The target was a TetR/AcrR family transcriptional regulator from Saccharopolyspora.

Target sequence: MSRSGAEATTMRAIAAEAGVTTGSVTHYFEDKADVMTAVLEHNNRYSLQRITEASEGLRGLAAVRACALALMPTEAGVMSMWRVWLAFWTSGYPDPSGAWELQGGYHSWRDGMRAHLAEAVRDGEIPSGLNLRYEADRIGALVAGVGLVFGPAHLNRAGSTRTLRMLDDHLAGIAEGVHRG

Starting minibinder: MTIEEYTEYYKRFKEVVKNGDDKEGLKELLRELIEKLKKVKNAFFRGELKKMIRALIQMLRSM

All structures and binding effects described here were inferred by computation, and none was measured.

## Round 1: I3M/T7D

The binder replacements I3M/T7D were predicted to be tolerated, leaving the starting design as the running best. In helix 1, methionine lay against target R45, L48 and Q49, as isoleucine had. T7 had only grazed R45, whereas aspartate formed a salt bridge with it. Binder N42, meanwhile, lost its hydrogen bond to the target T52 backbone.

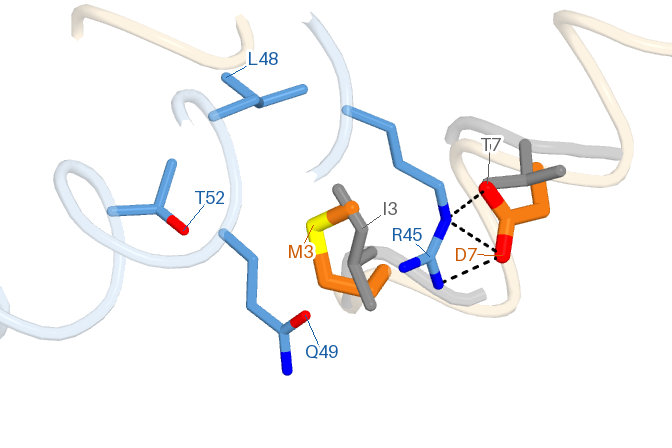
I3M/T7D near target R45, L48 and Q49, with old side chains gray, new ones orange and target residues blue. Throughout, dashed lines are the polar contacts of just the one model drawn; the discussion ignores those that don't recur across predictions.

## Round 2: Y6V/F45Q/R54Y/A55R

With Y6V/F45Q/R54Y/A55R, computed binding fell sharply, and no reliable complex emerged. Binder Y6 and F45 had both covered target L48, R54 had paired with target D111, and A55 had touched target W100. A smaller valine and a polar glutamine may have left L48 poorly covered, although no replacement was tested alone.

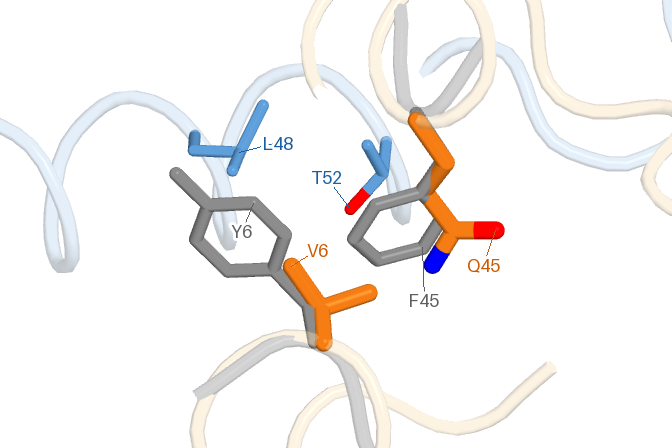
F45Q and Y6V laid onto the earlier pose, beside target L48 and T52.

## Round 3: N42H/F44H/K51Y

N42H/F44H/K51Y was predicted to be severely damaging, and the binder's placement became uncertain. Its F44, in helix 3, had occupied a largely nonpolar pocket formed by target I51, C67, W109, G112, M113 and H116, which polar histidine probably suited less well. Also at stake were the hydrogen bonds from loop residue N42 to target T52 and S55, and K51's contacts with target W100 and G104.

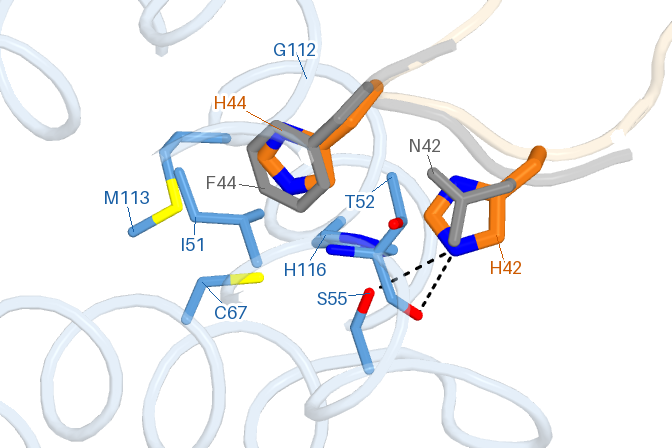
F44H and N42H with target I51, T52, S55, C67 and M113.

## Round 4: F13I/F44H/F45V/E48A

The F13I/F44H/F45V/E48A variant greatly underperformed in silico and could not be positioned with confidence. It removed the phenyl rings that had met target W100 (F13), the pocket (F44), and target L48 and T52 (F45). Alanine also lacked the carboxylate through which binder E48 had hydrogen-bonded to target S108.

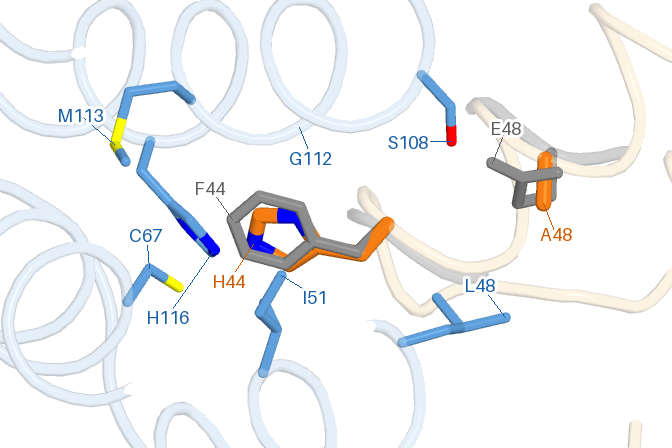
F44H and E48A with target L48, I51, C67 and S108.

## Round 5: N42D/F44I/E48K

N42D/F44I/E48K was expected to give a much weaker binder, again without a dependable pose. Isoleucine kept position 44 hydrophobic, but its short, branched shape may have filled the pocket poorly. The added charge at binder position 42 and the reversed charge at 48 were other possible causes.

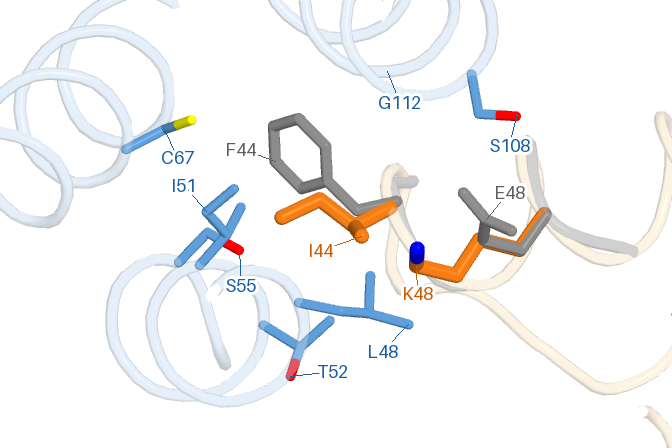
F44I and E48K laid onto the earlier pose, near target L48, I51, C67 and S108.

## Round 6: I3E/Y6F/Y10H/K51L

For I3E/Y6F/Y10H/K51L, computed binding dropped steeply and the interface was left unresolved. Binder Y10 had rested against target E41 and W100 and hydrogen-bonded to E41 and E101, a reach that the shorter histidine might not match. I3E also put a charge where target L48 had met a nonpolar partner.

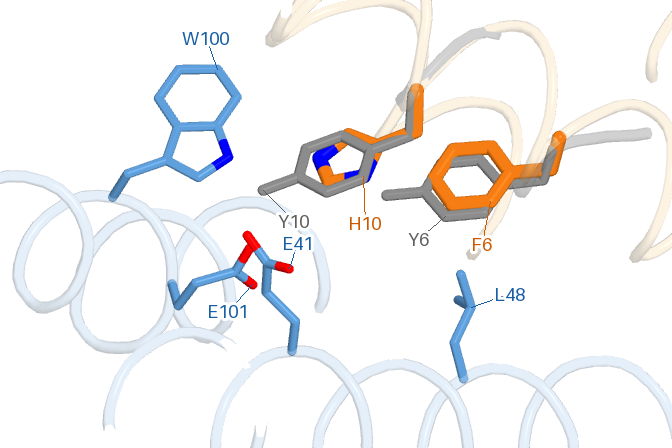
Y10H and Y6F laid onto the earlier pose, beside target E41, L48, W100 and E101.

## Round 7: T7D/K51Q

T7D/K51Q outperformed the starting design in silico and became the running best. Binder D7 again paired with target R45. Glutamine at 51 kept lysine's contact with target W100 and exchanged G104 for H107 and S108, while binder R54 lost its salt bridge to target D111. Since T7D had brought no net gain in round 1, K51Q plausibly contributed, alone or together with it.

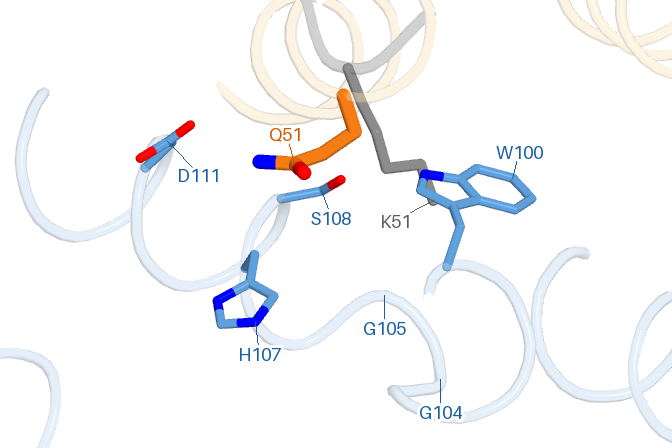
K51Q with target W100, G104, H107 and S108.

## Round 8: D7L/N42T/F44W

D7L/N42T/F44W was expected to hurt binding badly. Leucine still touched target R45 but could not form the salt bridge, and threonine lost the hydrogen bonds to target T52 and S55. Tryptophan occupied the pocket and hydrogen-bonded to S55, yet its bulk may have shifted the binder, whose I3 and Q51 parted from target R45 and W100, respectively.

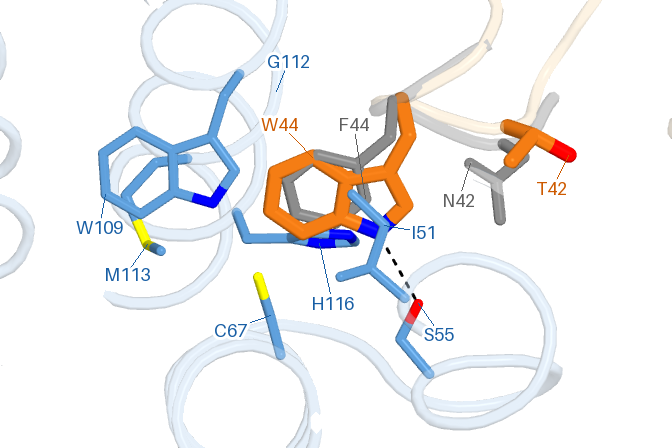
F44W and N42T with target I51, S55, C67, W109 and M113.

## Round 9: I3Q/Y10K/N42I

Under I3Q/Y10K/N42I, computed binding went far down, with no trustworthy model of the complex. Glutamine brought a polar group to the position facing target L48, and isoleucine lacked N42's hydrogen-bonding amide. Lysine might have complemented the charge of target E41, but it offered no ring to replace that of binder Y10.

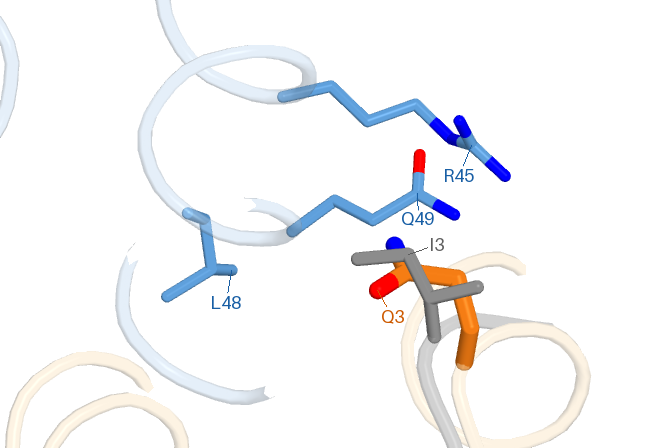
I3Q laid onto the earlier pose, near target R45, L48 and Q49.

## Round 10: L29V/G47A/Q51R

L29V/G47A/Q51R was predicted to be advantageous and was carried forward. Binder R51 lay along target W100 and G104, hydrogen-bonding to their backbones and to S108, as suited a long side chain rich in donors. A47 packed against S108 in place of glycine's backbone hydrogen bond, and may also have steadied helix 3. Position 29, in helix 2, had no lasting target contact before or after.

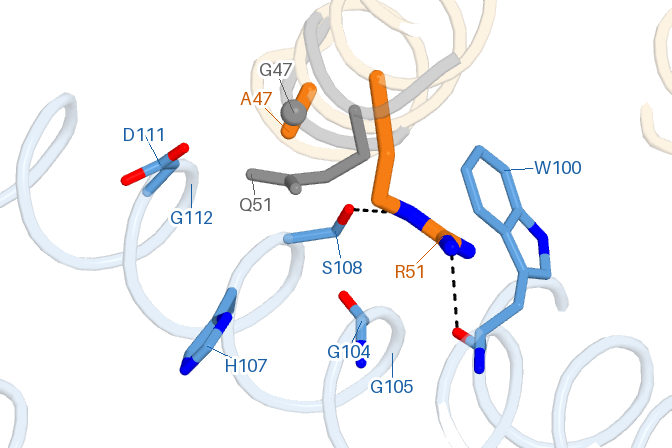
Q51R and G47A with target W100, G104 and S108.

## Round 11: I3M/N42Q

I3M/N42Q left computed binding essentially unchanged and was not retained. Methionine preserved isoleucine's contacts, glutamine drew away from target T52 and S55, and binder R54 regained its salt bridge with target D111. The hydrogen bonds of N42 thus appeared dispensable in this setting.

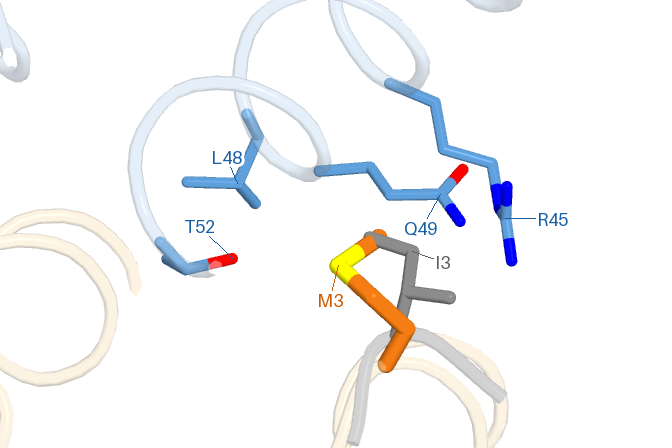
I3M with target R45, L48, Q49 and T52.

## Round 12: I3M/A43P/K50R/A55K

I3M/A43P/K50R/A55K was expected to yield a stronger binder and became the running best. Proline, well suited to the start of helix 3, kept alanine's contacts with target G112 and H116 and added A115. Binder M3 and K55 retained their predecessors' partners, position 50 remained without steady contact, and N42 lost its hydrogen bonds. Proline was a plausible source of the gain, but was never tested separately.

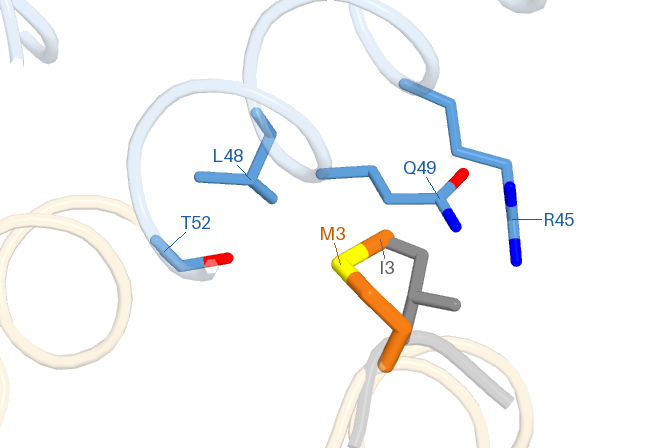
I3M beside target R45, L48 and Q49.

## Round 13: F13L/E48S/M52S

The F13L/E48S/M52S variant underperformed the running best in silico. Binder positions 13 and 52 both left target W100 for L102, and binder R51 lost W100 as well. S48 gave up glutamate's contact with target L48 and its hydrogen bond to S108. The smaller side chains apparently no longer held W100 in place.

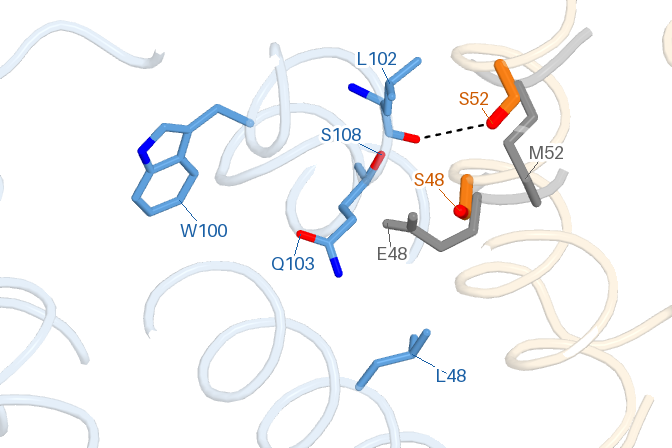
E48S and M52S with target L48, W100, L102 and S108.

## Round 14: D7H/Y10L/N42L/R50E

D7H/Y10L/N42L/R50E was predicted to be highly damaging. Histidine made a hydrogen bond to target R45 instead of a salt bridge, and L10 lost tyrosine's hold on target E41 and E101. Binder L42 still touched target T52, but E50 brought a negative charge close to target D111. A new salt bridge from binder K14 to target E101 evidently did not compensate.

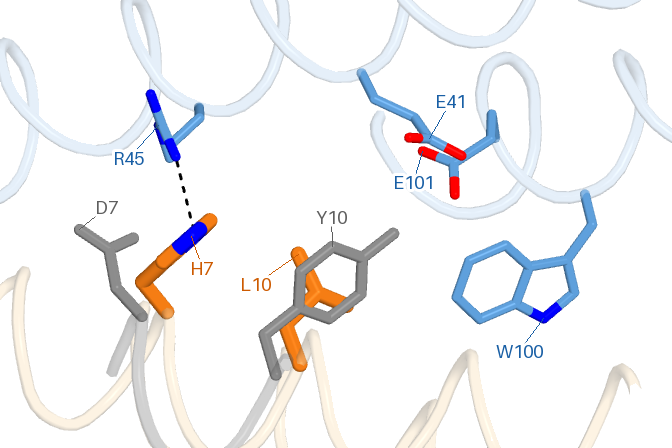
Y10L and D7H with target E41, R45, W100 and E101.

## Round 15: E32L/L60I/S62A

E32L/L60I/S62A was predicted to be neutral and was not kept. These binder positions, in helices 2 and 3, made no persistent contact with the target in either form, consistent with the lack of effect.

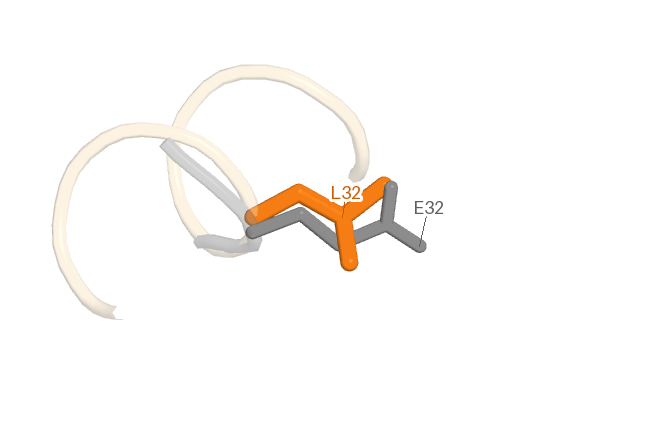
E32L, with no target residue close enough to be drawn.

## What the target favored

The best design came from round 12 and carried I3M/T7D/L29V/A43P/G47A/K50R/K51R/A55K. It far outperformed the starting design in silico, with a confidently modelled interface.

Final sequence: MTMEEYDEYYKRFKEVVKNGDDKEGLKEVLRELIEKLKKVKNPFFRAELRRMIRKLIQMLRSM

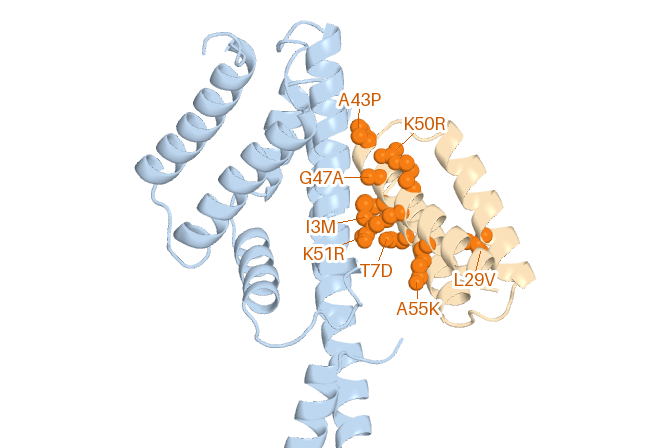
The final complex, with the target pale blue, the binder pale orange and the changed side chains as orange spheres.

The predictions favored a hydrophobic core on the binder: F44 in the pocket around target I51, C67, W109 and M113; M3 or I3, Y6 and F45 over target L48; and F13 and M52 against target W100. Around it, they favored polar partners, with binder D7 at target R45, Y10 at E41 and E101, K14 at E41, E48 at S108, and R51 along the W100 backbone. Compact P43 and A47 fitted close to the target surface, while position 42 accepted glutamine.

The predictions argued against replacing binder F44, Y10 or E48, shrinking the side chains around target W100 and L48, or placing an acid near target D111. Because replacements were always made in combination, these preferences remained inferences for any single position.